Shaping a nanobody against a bacterial amidase

The target is a bacterial N-acetylmuramoyl-L-alanine amidase: MIMRTITLIIIHCSATPEGRRLDFETCRRDHIRHRGFTDIGYHFYITRDGEIHRGRPLEKVGAHCKNHNRHSIGICYEGGLSEDCTPADTRTLMQKGSMLALLRELRLLFPKALIVGHHDLNPVKPCPCFDAVKEYRF

The starting nanobody is: QLQLVESGGGLVQAGGSLRLSCTASGSYSKMGWFRQGPGKEREFVASIFRSVDIAYYADSVKGRFTISRDNAKNTLYLQMNSLKSEDTAVYYCAAITSLFRSEDFEHWGKGTRVTVSS

Structure prediction before any mutation:
Amino acid sequence: MIMRTITLIIIHCSATPEGRRLDFETCRRDHIRHRGFTDIGYHFYITRDGEIHRGRPLEKVGAHCKNHNRHSIGICYEGGLSEDCTPADTRTLMQKGSMLALLRELRLLFPKALIVGHHDLNPVKPCPCFDAVKEYRF
Amino acid sequence: QLQLVESGGGLVQAGGSLRLSCTASGSYSKMGWFRQGPGKEREFVASIFRSVDIAYYADSVKGRFTISRDNAKNTLYLQMNSLKSEDTAVYYCAAITSLFRSEDFEHWGKGTRVTVSS
Repeated sequence: MIMRTITLIIIHCSATPEGRRLDFETCRRDHIRHRGFTDIGYHFYITRDGEIHRGRPLEKVGAHCKNHNRHSIGICYEGGLSEDCTPADTRTLMQKGSMLALLRELRLLFPKALIVGHHDLNPVKPCPCFDAVKEYRF
Repeated sequence: QLQLVESGGGLVQAGGSLRLSCTASGSYSKMGWFRQGPGKEREFVASIFRSVDIAYYADSVKGRFTISRDNAKNTLYLQMNSLKSEDTAVYYCAAITSLFRSEDFEHWGKGTRVTVSS
């Protein structure tokens, strides 16, 4: 049993346009081969069909938010760009449902953790391309 | 060990309706219905989260089937309307007990048979 102190749950997007797929295995491979990580950097990846893929185990430190990895859980949804590659809230209904259900379960495990978007910690980034703080105030 | 018990299957004429039930013996995060028709692989029918009232459906059943649950009774339902012969299958209730421990349905009922005659 590993006990990391989790104070943040950080929401990301993959920055992929609506017409392009980035499935879990491709995302994981990219992080390992092109980013040099030991595994996908997120703890969860939610594809456009709403499927929740497990990334790193919760007890392992992620690689998704500089200066905030040790005390956080990272959740990424597939999307975040419109067809013309402009930042947009591209979440499908299925992704919205899966994200909310996952966050409610994680809050039971980490009741004091704040749910924020990547942009809330790094304002130069539009990720996750919607206001996670406002949406997940529960 | 989470147990799932289906009921409500039977013989029905095409165009008819049936309602399936599935009672869970413990906590779950997500429940759903799958079916396996004669000579076919098991396929997804519908699912719903315990904590979020958003239902997901296979394209083949949209508009005809409605999934719902009663959290007080720990029971999942599938209302099947406008039944077709293609809906003939064994229907399985399935559950995920934790969204962060597994991405696949881990717990399965024994199934309830639905036969749609023409």

The site has two parts. A target helix running from about L93 to L109 offers leucines, a methionine, the small G97, S98 and A101, and the charged R104 and E105. Beside it, strands contribute F44, I52, H53 and R54.

All structures here, and all gains, losses and ties, are computed estimates rather than measurements. Residues are numbered sequentially along each chain, without an antibody scheme. Each mutant is made from the running best, initially the starting nanobody, and compared with it. In every question, the changed residues are the nanobody's and their partners are the target's.

Q: V52 rests against the target's L100 and A101. Would V52->F make predicted binding worse or better?

A: Worse. The mutant cannot be placed reliably on the target. A phenyl ring is probably too large for a spot so close to the helix.

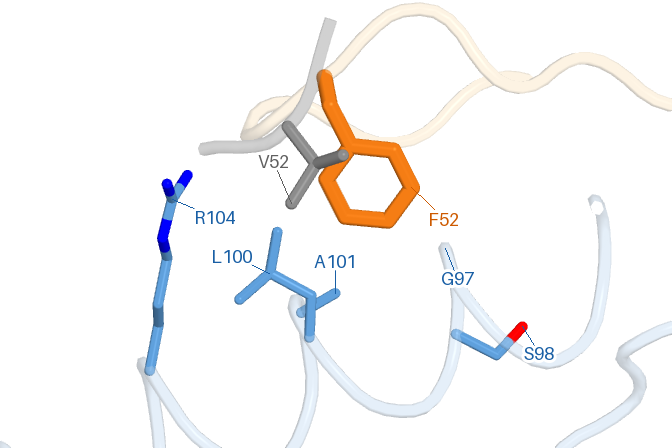
V52->F beside target L100, A101 and R104, with the old side chain gray, the new one orange and target residues blue. In every panel, a dashed line is a polar contact in that particular model; the text follows the consensus of the predictions, so the two can differ.

Q: F49 lies against S98 and A101, R101 and E103 both hydrogen-bond with R54, and E103 also touches H53. Good or bad for modelled binding: F49->M + R101->F + E103->V?

A: Bad. No dependable pose emerges. The changes involve both helix and strand contacts, so none can be blamed individually.

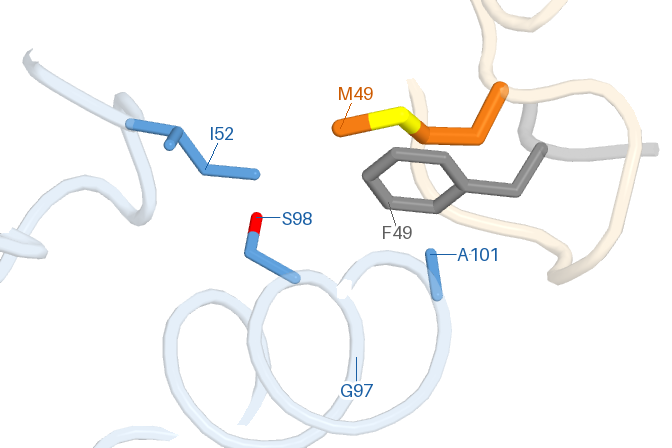
F49->M near target I52, S98 and A101.

Q: F100 contacts F44, L58, E105, L106 and L109, and its backbone bonds to R54. Is F100->L predicted to be harmful or helpful to the complex?

A: Very helpful, and this becomes the running best. The leucine keeps only the contacts with target E105, L106 and L109. A shorter contact list does not explain the gain, though leucine may fit against the helix with less strain than a rigid ring.

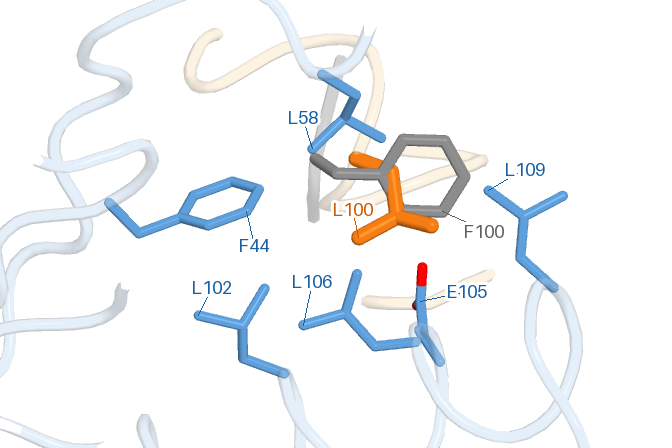
F100->L among target F44, L58, E105, L106 and L109.

Q: Y56 hydrogen-bonds to target M94 and S98, while the nanobody's own S98 and S102 graze E105 and R54, respectively. What is the expected effect of Y56->L + S98->N + S102->R?

A: Strongly unfavourable, with no trustworthy pose. Leucine cannot make the tyrosine's hydrogen bonds, but crowding where the two serines sat could equally be responsible.

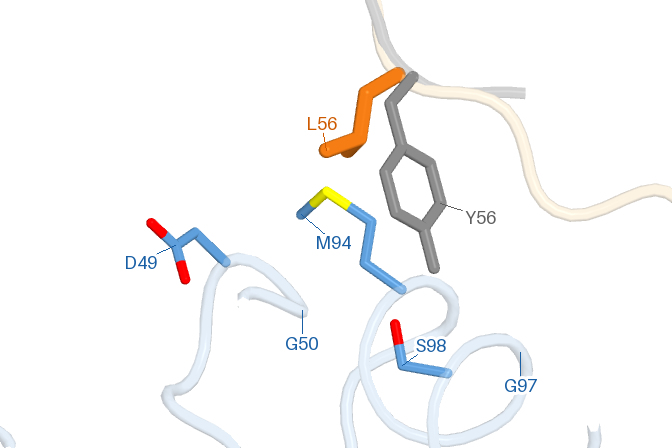
Y56->L, overlaid on the earlier pose, near target M94, G97 and S98.

Q: The nanobody's S98 only brushes E105. Is predicted binding preserved, improved or reduced following S98->R?

A: Reduced. Despite its opposite charge, the arginine hardly engages target E105. Nanobody L100 picks up target F44, but nanobody V52, L99 and L100 each lose a helix contact, suggesting that the long side chain disturbs the fit.

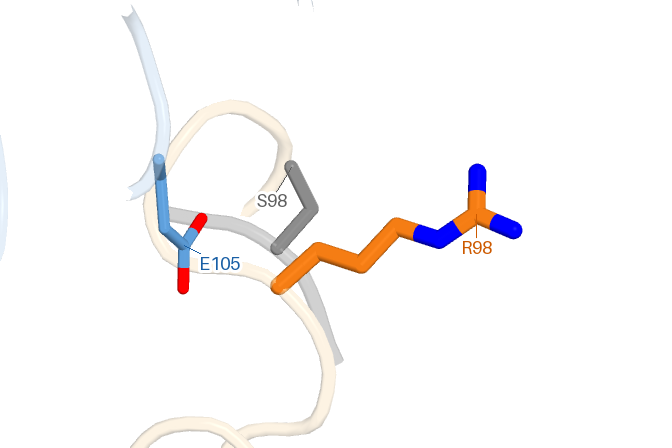
S98->R next to target E105.

Q: S51 bonds through its backbone to R104, I54 covers L93 and G97, and S98 skims E105. Would S51->N + I54->V + S98->T make modelled binding worse or better?

A: Better, and all three carry forward. N51 keeps the backbone bond and adds packing against target A101 and R104. V54 retains target G97, and T98 hydrogen-bonds to target E105. A closer fit along the helix is plausible, but this mutant cannot apportion the credit.

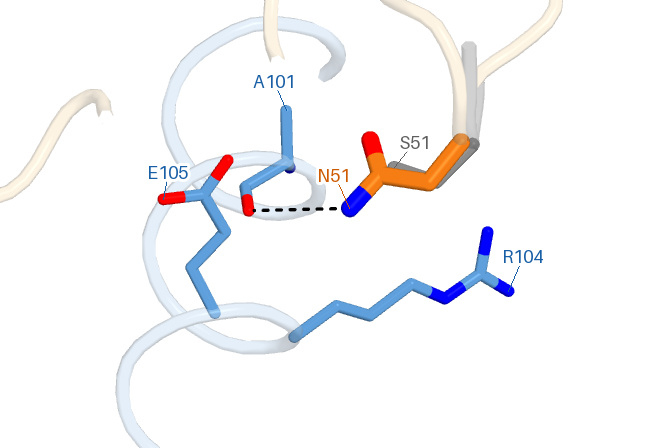
S51->N beside target A101, R104 and E105.

Q: F49 now sits against I52, S98 and A101. Good or bad for predicted binding: F49->Y?

A: Neither, so F49 stays. The tyrosine gains a hydrogen bond to target S98 and loses I52, while nanobody E103 adds packing on target R54. The new bond may only repay the cost of taking a hydroxyl out of water.

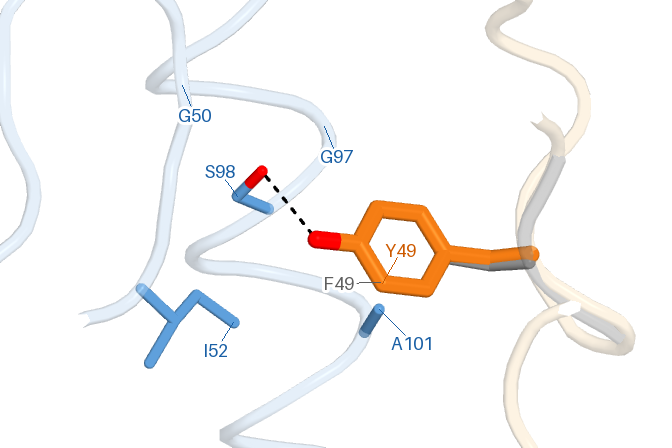
F49->Y near target I52, S98 and A101.

Q: T98 hydrogen-bonds to E105. Is the reversal T98->S harmful or helpful to the modelled complex?

A: Roughly neutral, and T98 stays. Serine loses the bond at no evident cost, which suggests that the earlier triple change owes more to N51, V54 or both.

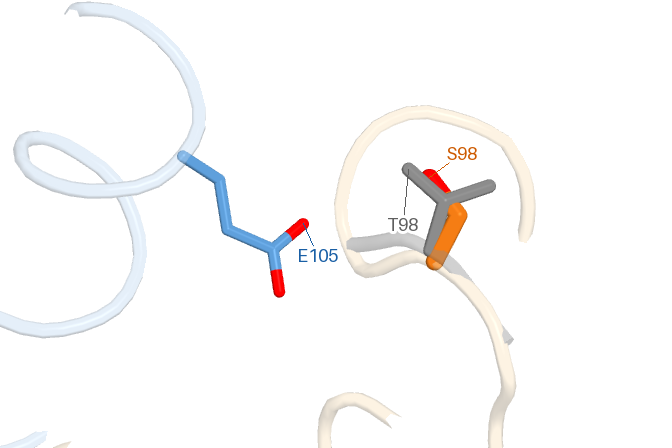
T98->S next to target E105.

Q: F49 and V52 both press on the helix around A101, and Y56 bonds to M94 and S98. What is the computed effect of F49->S + V52->W + Y56->F?

A: Strongly unfavourable, and the pose is uncertain. Losing a ring at 49, adding bulk at 52 and removing a hydroxyl at 56 could each matter. Crowding at 52 would agree with V52->F.

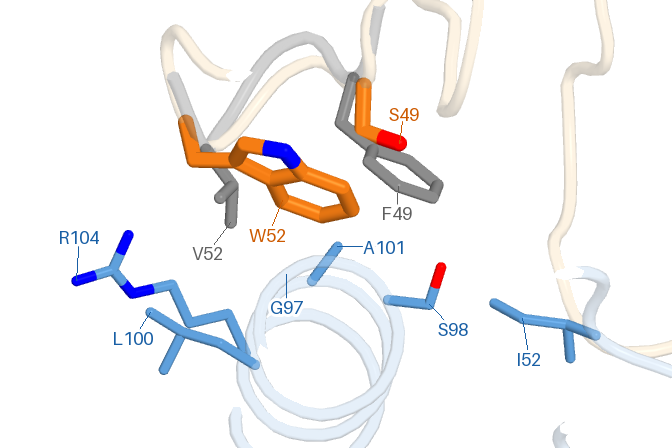
V52->W and F49->S, overlaid on the earlier pose, near target G97, S98, L100 and A101.

Q: S29 hydrogen-bonds to E105. Is expected binding preserved, improved or reduced following S29->T?

A: Greatly reduced. Threonine touches target E105 but no longer bonds to it. Nanobody N51 loses its packing on A101 and R104, while V54 gains target L93 and M94. The extra methyl probably misdirects the hydroxyl and shifts the nanobody on the helix.

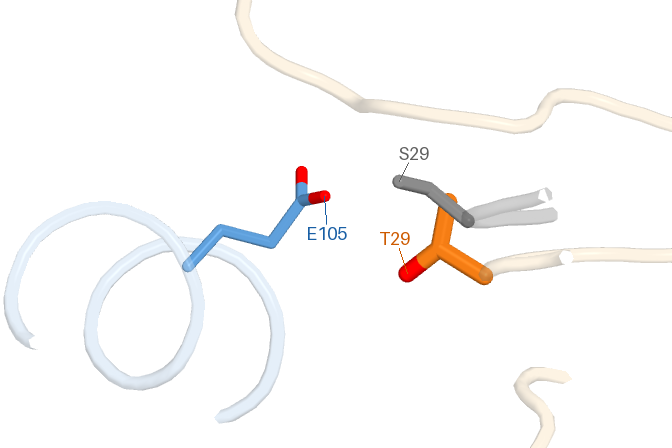
S29->T next to target E105.

Q: N51 contacts A101 and R104, R101 bonds through its backbone to R54, and E103 engages H53 and the R54 backbone. Would N51->S + R101->S + E103->S make predicted binding worse or better?

A: Worse. The backbone bonds from 51 and 101 survive, but S51 loses the packing and S103 barely reaches the target strand. The serines seem too short to replace those side-chain contacts.

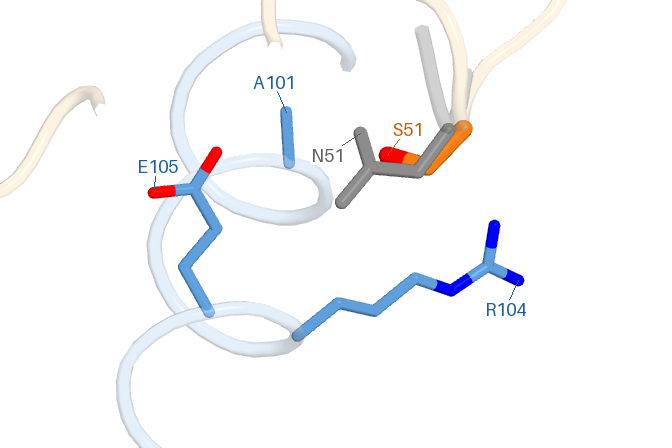
N51->S beside target A101, R104 and E105.

Q: R101 holds R54 through a backbone hydrogen bond. Good or bad for computed binding: R101->D?

A: Very bad. The bond persists, yet nanobody V52 loses target G97 and nanobody L100 loses target L109. Charge is a possible cause: the aspartate brings a negative group into the neighbourhood of the target's E59.

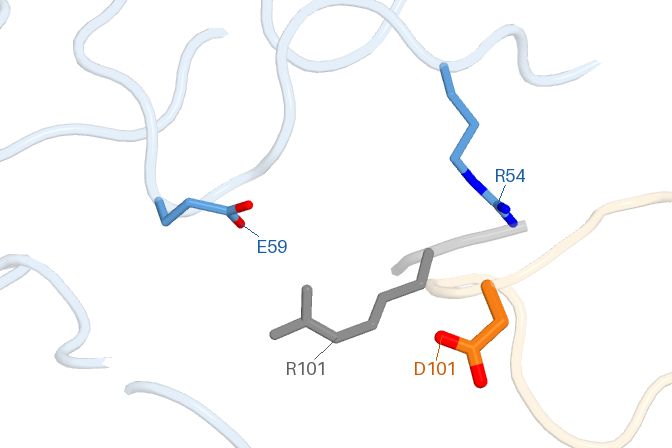
R101->D near target R54 and E59.

Q: F49 meets I52, S98 and A101, Y56 meets M94 and S98, and L100 meets E105, L106 and L109. Is F49->D + Y56->R + L100->D predicted to harm or help the complex?

A: It harms it, and the nanobody adopts a different pose. D49 has no stable partner, R56 goes to target G36, F37 and T38, and D100 to target N67 and R70. Burying these charges at the largely nonpolar original site is probably too costly.

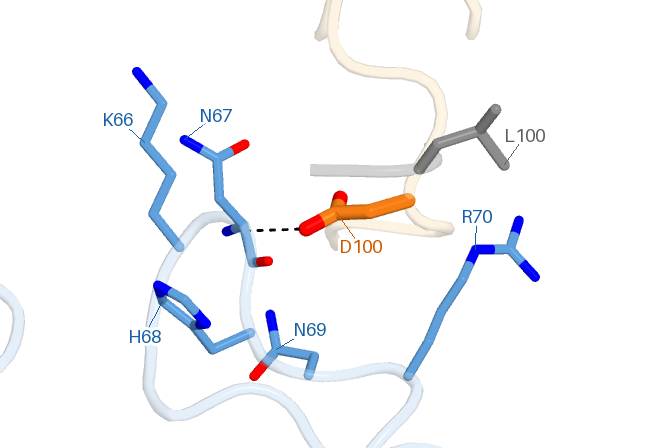
L100->D near target N67 and R70, with the old nanobody overlaid on the new pose.

Q: N51 leans on A101 and R104, while Y56 and L100 hold opposite ends of the helix. What is the modelled effect of N51->W + Y56->L + L100->K?

A: Strongly unfavourable, without a convincing pose. Lysine would be a poor partner for the target's leucines, and tryptophan may not fit, but the changes cannot be separated.

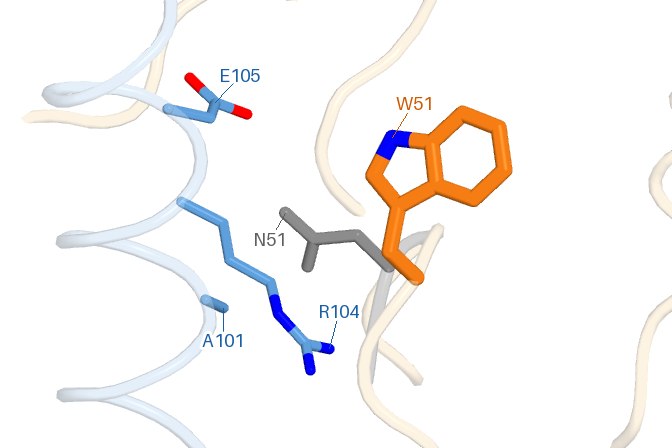
N51->W, overlaid on the earlier pose, beside target A101, R104 and E105.

Q: F49 touches I52, S98 and A101, N51 touches A101 and R104, and R101 bonds to R54. Is predicted binding preserved, improved or reduced following F49->Y + N51->S + R101->G?

A: Sharply reduced. G101 keeps the backbone bond, but Y49 retains only target I52, S51 scarcely meets A101, and nanobody Y56 loses its bonds to the helix backbone. Since F49->Y alone is neutral, suspicion falls on the other changes or the combination. Glycine may loosen its loop.

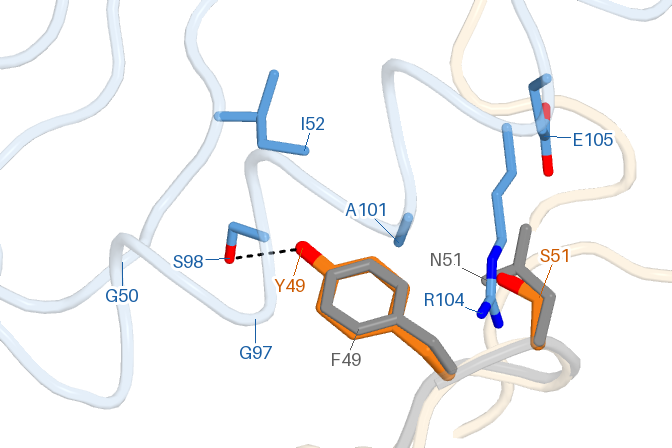
F49->Y and N51->S near target I52, S98, A101 and R104.

Q: V52 and V54 both lie against G97, and the nanobody's L100 against E105, L106 and L109. Would V52->Y + V54->F + L100->Q make expected binding worse or better?

A: Much worse, with no reliable placement. Two rings probably crowd the helix, while glutamine puts a polar group on a greasy patch.

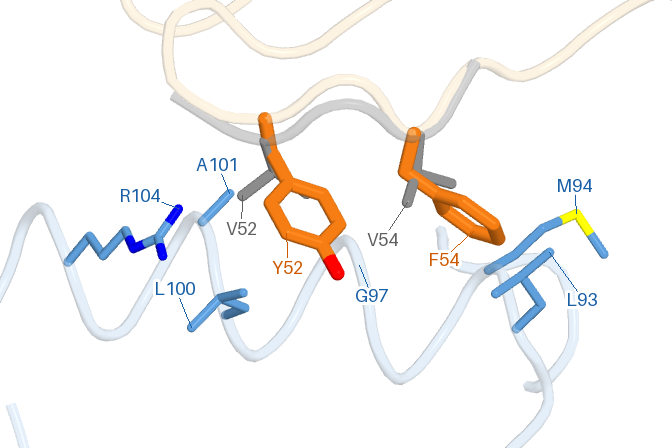
V52->Y and V54->F, overlaid on the earlier pose, near target L93, G97, L100 and A101.

Q: Y56 rests on M94 and hydrogen-bonds to its backbone, as well as to the target's S98. Good or bad for predicted binding: Y56->D?

A: Good, and it becomes the running best. D56 still touches target M94 but makes none of those bonds. Nanobody V54 gains M94, while N51 loses its packing on A101 and R104. The contacts do not readily explain the gain, though a smaller residue may let this edge settle closer.

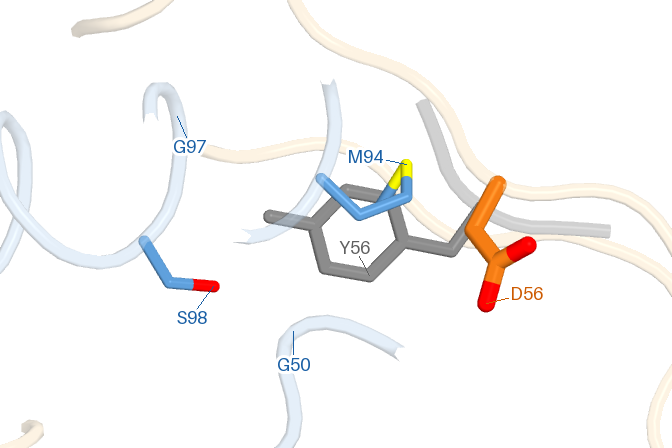
Y56->D near target M94, G97 and S98.

The overall best carries S51->N + I54->V + Y56->D + S98->T + F100->L. Its modelled interface is confident, and it is predicted to bind far better than the start.

Its sequence is: QLQLVESGGGLVQAGGSLRLSCTASGSYSKMGWFRQGPGKEREFVASIFRNVDVADYADSVKGRFTISRDNAKNTLYLQMNSLKSEDTAVYYCAAITTLLRSEDFEHWGKGTRVTVSS

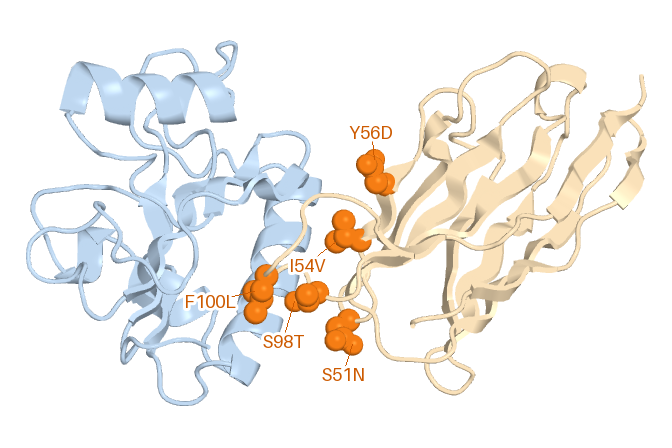
The final complex, with the target pale blue, the nanobody pale orange and side chains that differ from the start as orange spheres.

Against this target, the predictions favour modestly sized nonpolar side chains along the helix. Nanobody V52 and V54 cover the stretch from target M94 to A101, nanobody L99 bridges the helix and target I52, and leucine at nanobody 100 suits target E105 and L106 much better than phenylalanine. An aromatic ring does fit at nanobody 49, where F and Y fare alike.

Among the nanobody's polar positions, the predictions favour serine at 29, bonded to target E105, and arginine at 101 with glutamate at 103, along the strand at target H53 and R54. N51 supplies a backbone bond to target R104, position 98 accepts serine or threonine, and 56 prefers aspartate to tyrosine.

The single changes to avoid are phenylalanine at 52, arginine at 98, threonine at 29 and aspartate at 101. Polar or charged residues at nanobody 49 and 100 also look unpromising, though that evidence comes only from combined changes.